Student: The target is an ASCH domain-containing protein from Parachlamydia acanthamoebae: MLDINVEDQFFKLIKQGKKTVEGRLAKSKFLNLAPGDCLRINNQLIVFVQRVDCYPFFRDMLFHEGLKNVLPGCASLDEGENIYYRFYSREDEKKFGVIAVKLKLE

The starting binder is a nanobody: QVQLVETGGGLVQAGGSLRLSCATSGFTFSIQDMGWYRQAPGKERELVASIKADGRAIYADSVKGRFTISRDNAKNTISLEMNSLKPDDTAVYYCNIVARRLRAFDNWGQGTQVTVSS

Predicted complex (target, then binder):
């Protein structure tokens, strides 16, 4: 079981089933995620990994996964991209790429 | 070995149309989500249209209603029909796999130049 922390506003959206995709840099503990694995979010919610896909950039992930599935309430790809760049550098994005984890609440 | 060959670019007047084609080989095309990217001089490559393995298409706002992506699993090809072209659409266009399960895919074709005159 992998433990992750998610900002409270996005954690609430995961619990409501509105945010179905979690995006991260494709490095460290995320490299070995596979369908059927468990995630424990904020020491509270257990979700399952439905699928895992890699993208070169956060913008590509937001585009193809759907902005509303990754960042519900975000108005544009530019805004969504800027949200990620507050936590991650463009250098790290280029070096590692991005991983999208499709979540299943069961 | 993965190959991606883009064709169909050219010089057109604003308001004109072009149809791009992408021939693919070296991977199982029918299960892959595919996309069209473009790169204008001095800008980063951007995804403008993608199509899922099941045929559902997704478009950037800047091209929605003007561009249509399609796929032919029997021929292992994707196409981009571009209508009502604008000078801002001028770029080299590339096709590629969009989402990968295990690792980054960093194999690009030569692309095809689209130039839209005002």
């Amino acid at each position: 079981m992998l433990d992750i922390n998610v900002e409270d506003q996005f954690f609430k959206l995961i619990k409501q089933g509105k945010k179905t995709v979690e995006g991260r840099l494709a490095k460290s503990k995320f490299l070995n995620l596979a369908p059927g694995d468990c995630l424990r979010i904020n020491n509270q919610l257990i979700v399952f990994v439905q699928r895992v896909d890699c993208y070169p950039f956060f913008r590509d992930m937001l585009f193809h996964e759907g902005l509303k599935n990754v960042l519900p309430g975000c108005a544009s790809l530019d805004e969504g991209e800027n949200i990620y760049y507050r936590f991650y550098s463009r250098e790290d994005e280029k070096k590692f790429g991005v991983i999208a984890v499709k979540l299943k609440l069961e | 070995q993965v190959q991606l060959v883009e064709t169909g670019g050219g010089l057109v007047q604003a308001g004109g149309s072009l149809r791009l084609s992408c021939a693919t080989s070296g991977f199982t095309f029918s299960i892959q989500d595919m996309g069209w990217y473009r790169q204008a001089p001095g800008k980063e490559r951007e995804l403008v249209a993608s199509i899922k393995a099941d045929g559902r298409a997704i478009y950037a706002d800047s091209v929605k209603g003007r561009f249509t992506i399609s796929r032919d699993n029997a021929k292992n090809t994707i196409s981009l029909e571009m209508n009502s072209l604008k000078p801002d659409d001028t770029a080299v266009y590339y096709c590629n796999i969009v989402a990968r399960r295990l690792r980054a895919f960093d194999n690009w074709g030569q692309g095809t130049q689209v130039t839209v005159s005002s």

How does it sit on the target?

Tutor: All the structures and binding effects we discuss are computed, not measured. Numbering runs sequentially along each chain, not by an antibody scheme.

On a target helix, His64 takes hydrogen bonds from the binder's Asp33 and Ser50, and contacts its Lys52, Ile58 and Val98. The neighboring Phe63 rests against the binder's Leu47 and Ile58. CDR3 follows a target strand: Val98 reaches Tyr55, Ala99 lies against Asp53 and Tyr55, and Arg100 makes a backbone-to-backbone hydrogen bond with Cys54. This design is our initial template, and any trial that improves on the template replaces it.

Student: Does L102G raise, lower or preserve binding?

Tutor: It lowers predicted binding sharply. Leu102, in CDR3, only grazes the target's Cys54, yet with glycine no reliable complex emerges. So small a contact hardly explains that. Glycine's flexibility may loosen the stretch of loop that pairs with the target strand.

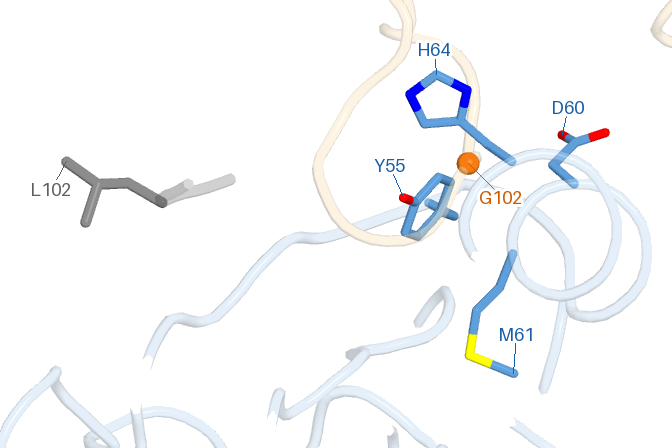
L102G overlaid on the earlier pose, with the old side chain gray, the new residue orange, and target Tyr55, Asp60, Met61 and His64 blue. Only one of the repeated predictions is pictured each time, with dashes for its possible hydrogen bonds; a bond that most other predictions lack is treated as absent in the text.

Student: Will the target be bound less tightly after D33N/S50N?

Tutor: Yes, far less tightly, the prediction says. Asp33 in CDR1 and Ser50 in CDR2 both hydrogen-bond to the target's His64, and the variant has no dependable pose. One substitution removes a negative charge and the other enlarges a small polar group. Either could upset the arrangement around the histidine.

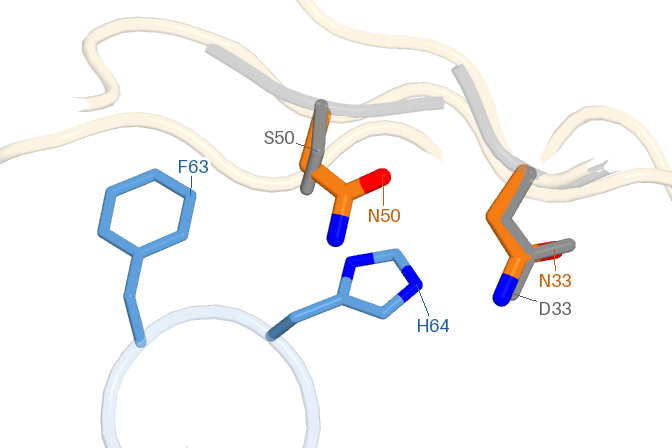
D33N/S50N overlaid on the earlier pose, beside target Phe63 and His64.

Student: I'm curious whether I31R leaves the target bound more firmly.

Tutor: Yes, more firmly in the model, so Arg31 joins the template. Neither isoleucine nor arginine at this CDR1 position keeps a steady hold on the target, so contacts don't explain the gain.

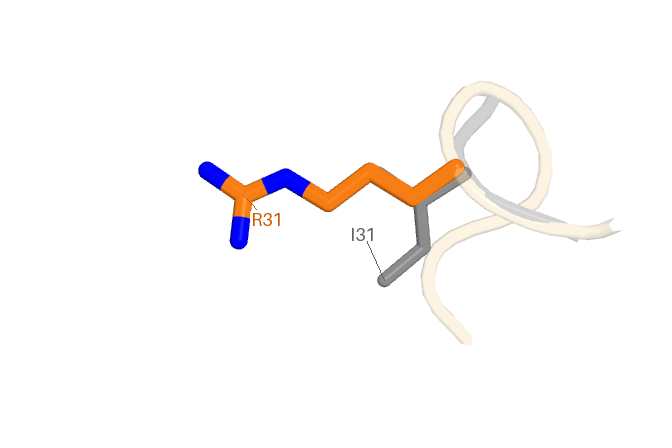
I31R, with no target residue near enough to draw.

Student: Does R101K leave affinity intact?

Tutor: No, predicted affinity actually increases, and Lys101 is carried forward. In CDR3, Arg101 only brushes the target's Val52 and Asp53, whereas lysine hydrogen-bonds to the Val52 backbone and forms a salt bridge with Asp53. The charge is unchanged, so the compact amino group probably fits this strand better than the broad guanidinium. Meanwhile, the binder's Arg103 gains contact with target Leu31, and its Lys52 eases off His64.

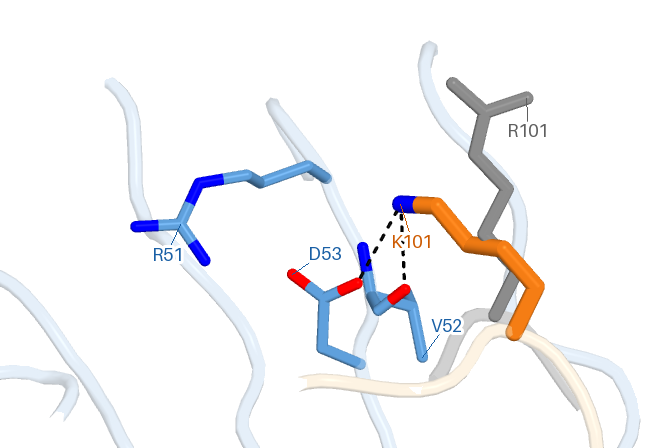
R101K beside target Arg51, Val52 and Asp53.

Student: Can S50G/I58V out-bind the template?

Tutor: No, it is predicted to fall far short. Both substitutions shrink CDR2 side chains. Gly50 loses serine's hydrogen bond to the target's His64, and Val58 trades His64 for Leu77 while keeping Phe63. The binder shifts, gaining a salt bridge from Glu44 to target Lys94 and contacts from Leu47 to target Arg59. But its Val98 leaves Tyr55 and His64, and its Ala99 leaves Asp53. The new contacts apparently cannot replace the central ones.

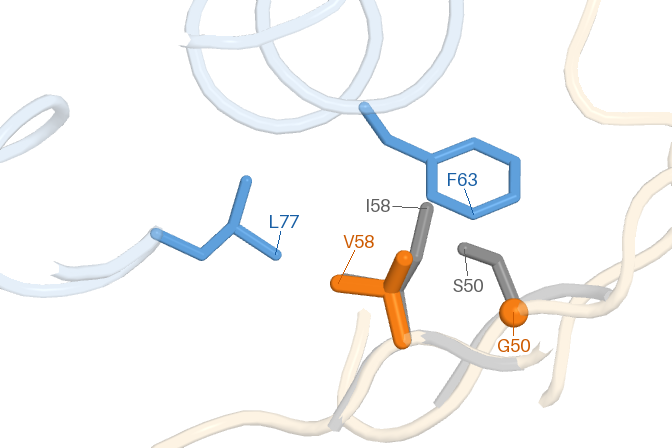
S50G/I58V, with the old binder overlaid on the new pose near target Phe63 and Leu77.

Student: Does L102F raise, lower or preserve binding?

Tutor: It roughly preserves predicted binding, so the template keeps leucine. Phenylalanine skims the target's Cys54 just as leucine does. Given the glycine result, the loop may need a substantial side chain here without being particular about its shape.

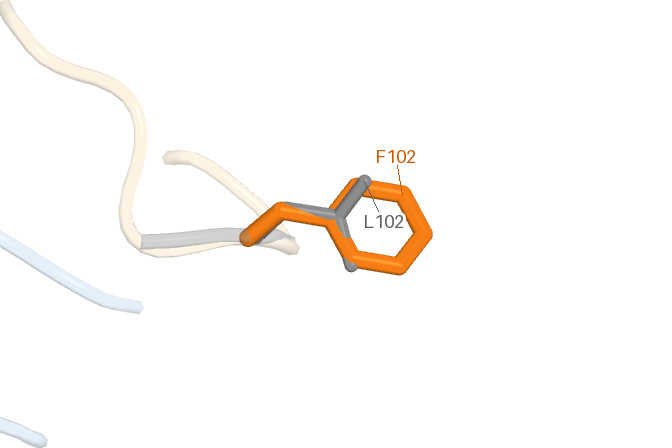
L102F, with no target residue close enough to show.

Student: Will the target be bound less tightly after A104G?

Tutor: No, about equally tightly in the model, and the template stands. Neither residue at this CDR3 position has a lasting target contact. The binder's Lys52 regains His64 while its Arg103 loses Leu31. Unlike position 102, this spot appears to tolerate glycine.

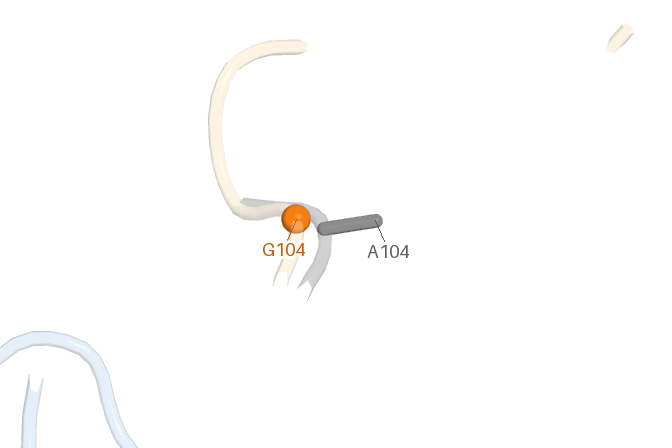
A104G, with no target residue within drawing range.

Student: I wonder whether S50L leaves the target bound more firmly.

Tutor: No, less firmly, by prediction. Leucine nestles against the target's Phe63 and His64 but cannot make serine's hydrogen bond. The binder's Ile58 also loses His64, and its Arg103 loses Leu31 and Cys54, although its Glu44 gains a salt bridge with Lys94. Hydrophobic bulk seems a poor replacement for a small hydroxyl beside this histidine.

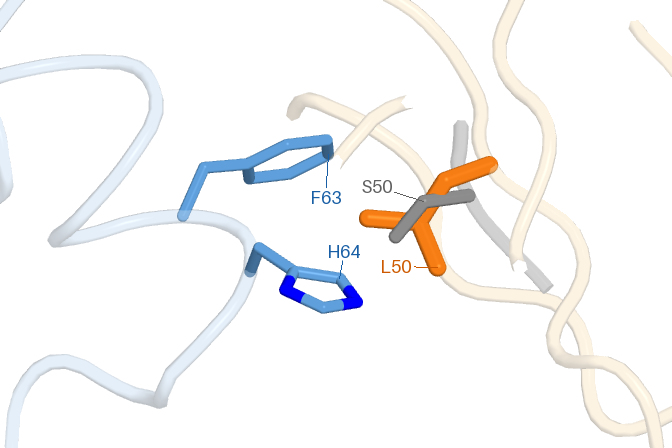
S50L against target Phe63 and His64.

Student: Does F105L leave affinity intact?

Tutor: No, predicted affinity drops. In the template, Phe105 of CDR3 lies across the target's Cys54, Tyr55 and Pro56. Leucine holds none of them steadily, though the binder's Lys52 returns to His64. The lost packing may contribute, but one substitution cannot show that the ring is required.

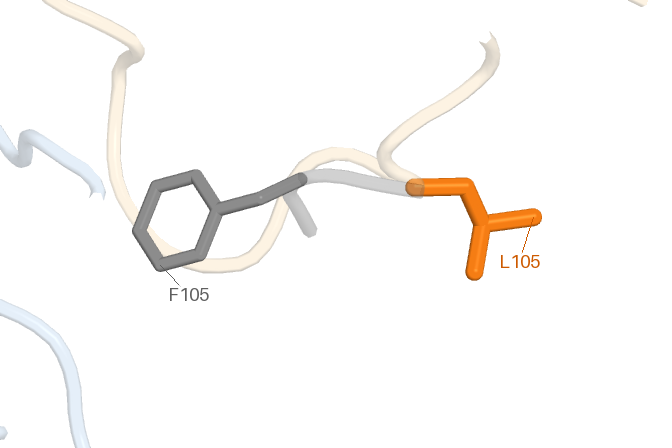
F105L, with the old binder overlaid on the new pose and no target residue close enough to draw.

Student: Can K52L out-bind the template?

Tutor: No, the prediction is a near tie, so lysine stays. Lys52 in CDR2 only brushes the target's His64, while leucine rests properly against it. An added contact need not bring added affinity.

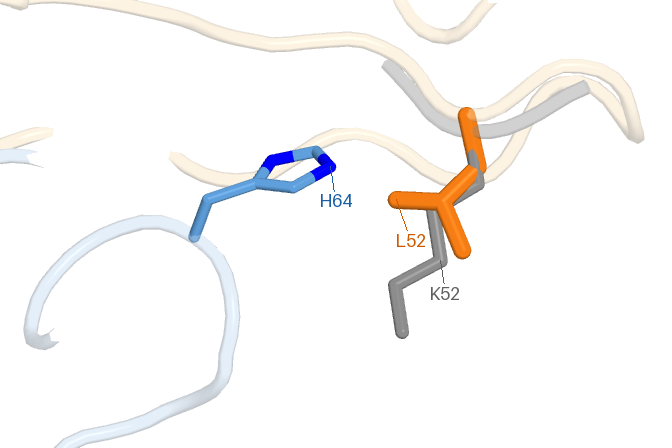
K52L next to target His64.

Student: Does Y59G/A99T raise, lower or preserve binding?

Tutor: It lowers predicted binding. Position 59 in CDR2 only grazes the target's Phe63 before and after, and Thr99 keeps alanine's contacts with Asp53 and Tyr55. The binder's Ala60 even gains contact with Phe63. The contacts don't account for the decline, and neither substitution can be singled out.

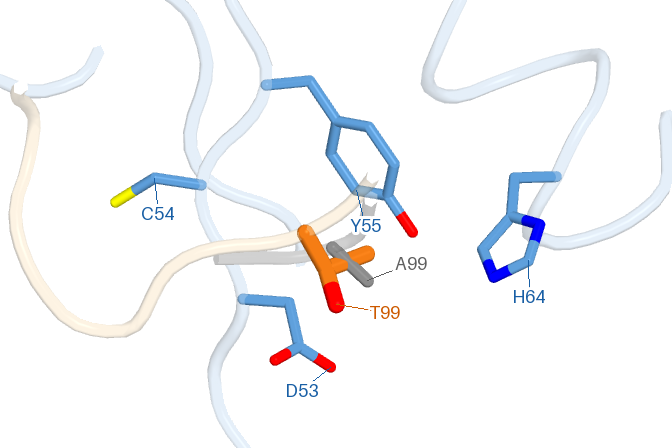
A99T from this pair, among target Asp53, Cys54, Tyr55 and His64.

Student: Will the target be bound less tightly after Q32T/L102F?

Tutor: No, it is predicted to be bound more tightly, and both substitutions enter the template. Position 32 in CDR1 has no steady target contact either way, and Phe102 still only skims the target's Cys54. Since L102F alone ties, Thr32 probably contributes, by itself or together with Phe102, but the contacts don't show how.

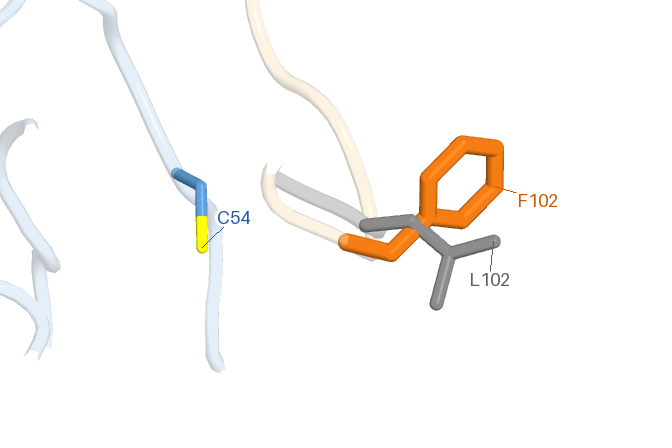
L102F from this pair, near target Cys54.

Student: I'm curious whether S50Q/R100K leaves the target bound more firmly.

Tutor: No, far less firmly in the prediction, which finds no trustworthy pose. In the template, Ser50 hydrogen-bonds to the target's His64, and Arg100 pairs with Cys54 through its backbone. Lysine could in principle keep that backbone bond, while glutamine might crowd the histidine. That fits the other losses involving position 50, but R100K is not cleared.

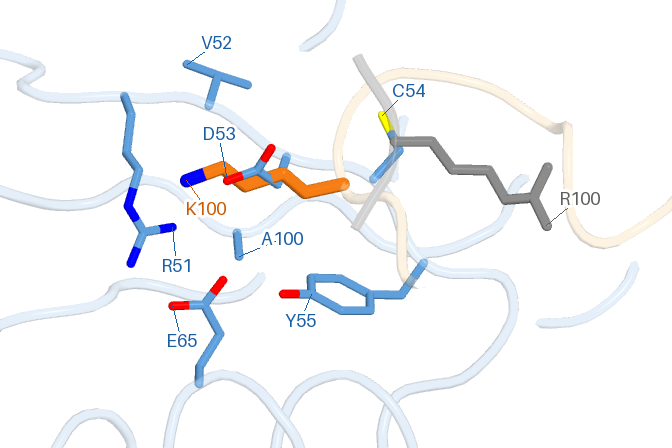
R100K from this pair, overlaid on the earlier pose near target Asp53, Cys54, Tyr55 and Glu65.

Student: Does I58L/A99H leave affinity intact?

Tutor: No, computed affinity drops. Leu58 still contacts the target's Phe63 and His64, and His99 keeps Asp53 and Tyr55 while adding a hydrogen bond to Asp53. These contacts offer no explanation. Leucine's different branching or histidine's rigid ring might fit less well, but the trial cannot separate them.

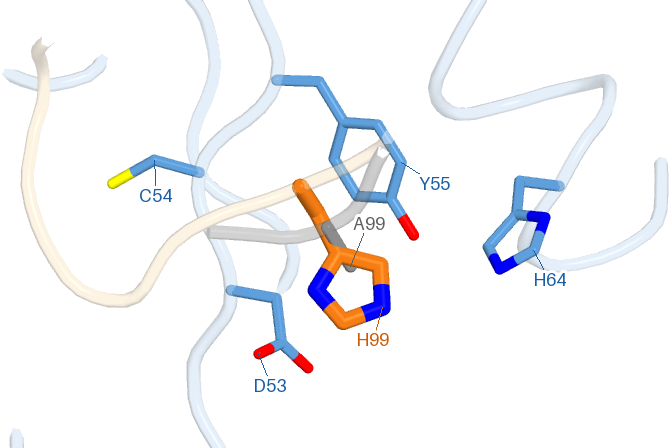
A99H from this pair, beside target Asp53, Cys54, Tyr55 and His64.

Student: Can F105P out-bind the template?

Tutor: No, it roughly ties in the model, so Phe105 stays. Proline gives up the target's Cys54, Tyr55 and Pro56, as leucine does, so lost packing alone cannot explain the leucine result. Proline may compensate by stiffening the loop, though the template also differs between those trials. The binder's Arg103 gains a hydrogen bond to the backbone of target Lys94 and loses contact with Ala26.

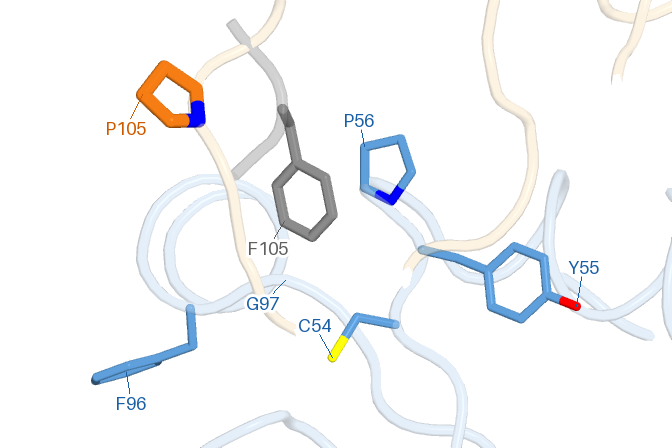
F105P near target Cys54, Tyr55, Pro56, Phe96 and Gly97.

Student: Does K52S/A99S raise, lower or preserve binding?

Tutor: It lowers predicted binding. Ser52, like lysine, only grazes the target's His64, while Ser99 keeps Tyr55 but loses Asp53. The binder's Ser50 gains Phe63, but its Phe105 lifts off Cys54, Tyr55 and Pro56. CDR3 seems less well seated on the strand, and either substitution could be responsible.

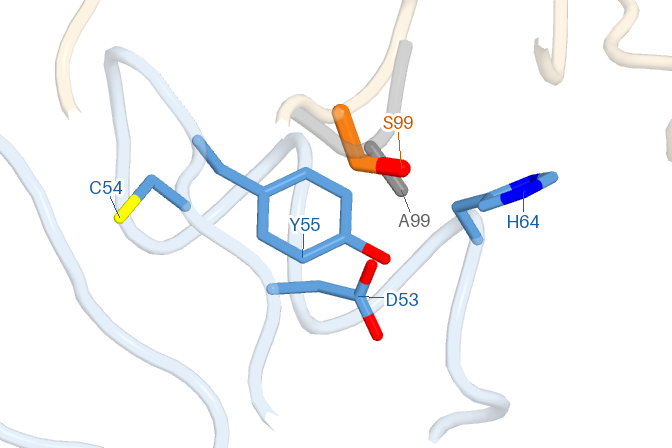
A99S from this pair, with target Asp53, Cys54, Tyr55 and His64.

Student: Will the target be bound less tightly after V98G?

Tutor: Yes, much less tightly by prediction, with no convincing pose left. Val98 touches both Tyr55 on the target's strand and His64 on its helix. Glycine removes that hydrophobic link and frees the CDR3 backbone, and both effects could matter.

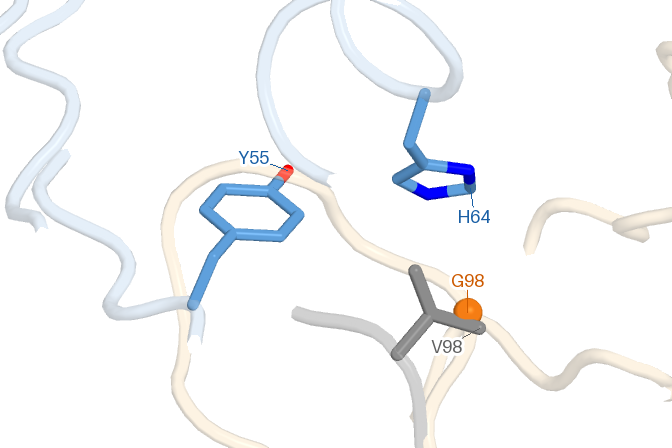
V98G overlaid on the earlier pose, near target Tyr55 and His64.

Student: I wonder whether A99K leaves the target bound more firmly.

Tutor: No, about as firmly in the model, so alanine stays. Lysine keeps the target's Asp53 and Tyr55, reaches His64 and forms a salt bridge with Asp53. It also approaches the target's positively charged Arg51, and that repulsion may cancel the benefit. Position 99 evidently has room for a long, flexible side chain.

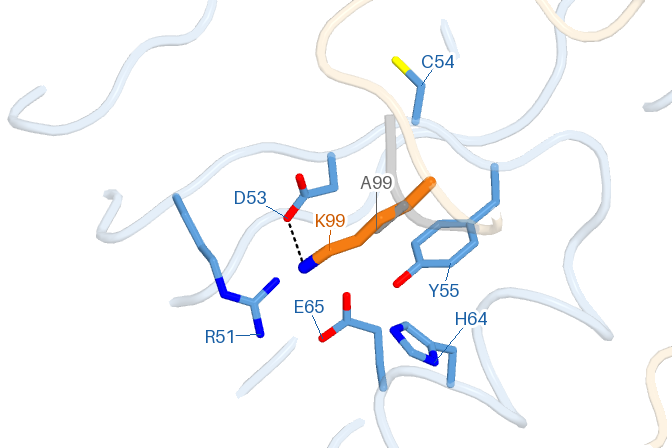
A99K among target Arg51, Asp53, Tyr55, His64 and Glu65.

Student: Which design is best overall?

Tutor: The one carrying I31R/Q32T/R101K/L102F, which has a confidently modelled interface and is predicted to bind far better than the start: QVQLVETGGGLVQAGGSLRLSCATSGFTFSRTDMGWYRQAPGKERELVASIKADGRAIYADSVKGRFTISRDNAKNTISLEMNSLKPDDTAVYYCNIVARKFRAFDNWGQGTQVTVSS

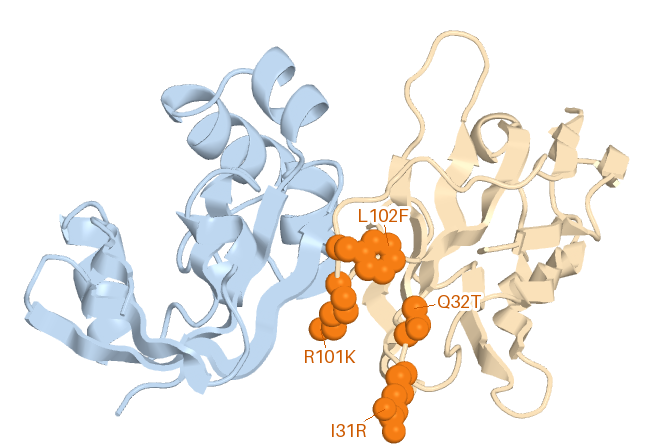
The whole final complex, with the target pale blue, the binder pale orange, and side chains that differ from the start as orange spheres.

Student: What does this target want from a binder?

Tutor: The predictions favor holding its helix and strand together. At the helix, keep Asp33 and the small hydroxyl of Ser50 for hydrogen bonds to target His64, with hydrophobic Leu47 and Ile58 against Phe63. Val98 should bridge His64 and Tyr55.

Along the strand, they favor lysine at binder position 101 for target Val52 and Asp53, and the backbone pairing of Arg100 with Cys54. Ala99 suffices, though lysine is tolerated. Position 102 accepts leucine or phenylalanine, and 105 phenylalanine or proline. The binder's Arg103 extends the interface to target Ala26, Leu31 and Phe96. Arg31 and Thr32 belong to the favored CDR1 despite having no steady target contact.

The predictions argue against glycine at 98 or 102, leucine at 105, and replacing Ser50, although only leucine there is tried alone. They also warn against assuming that an extra contact strengthens binding, especially when it puts a positive charge near the target's Arg51.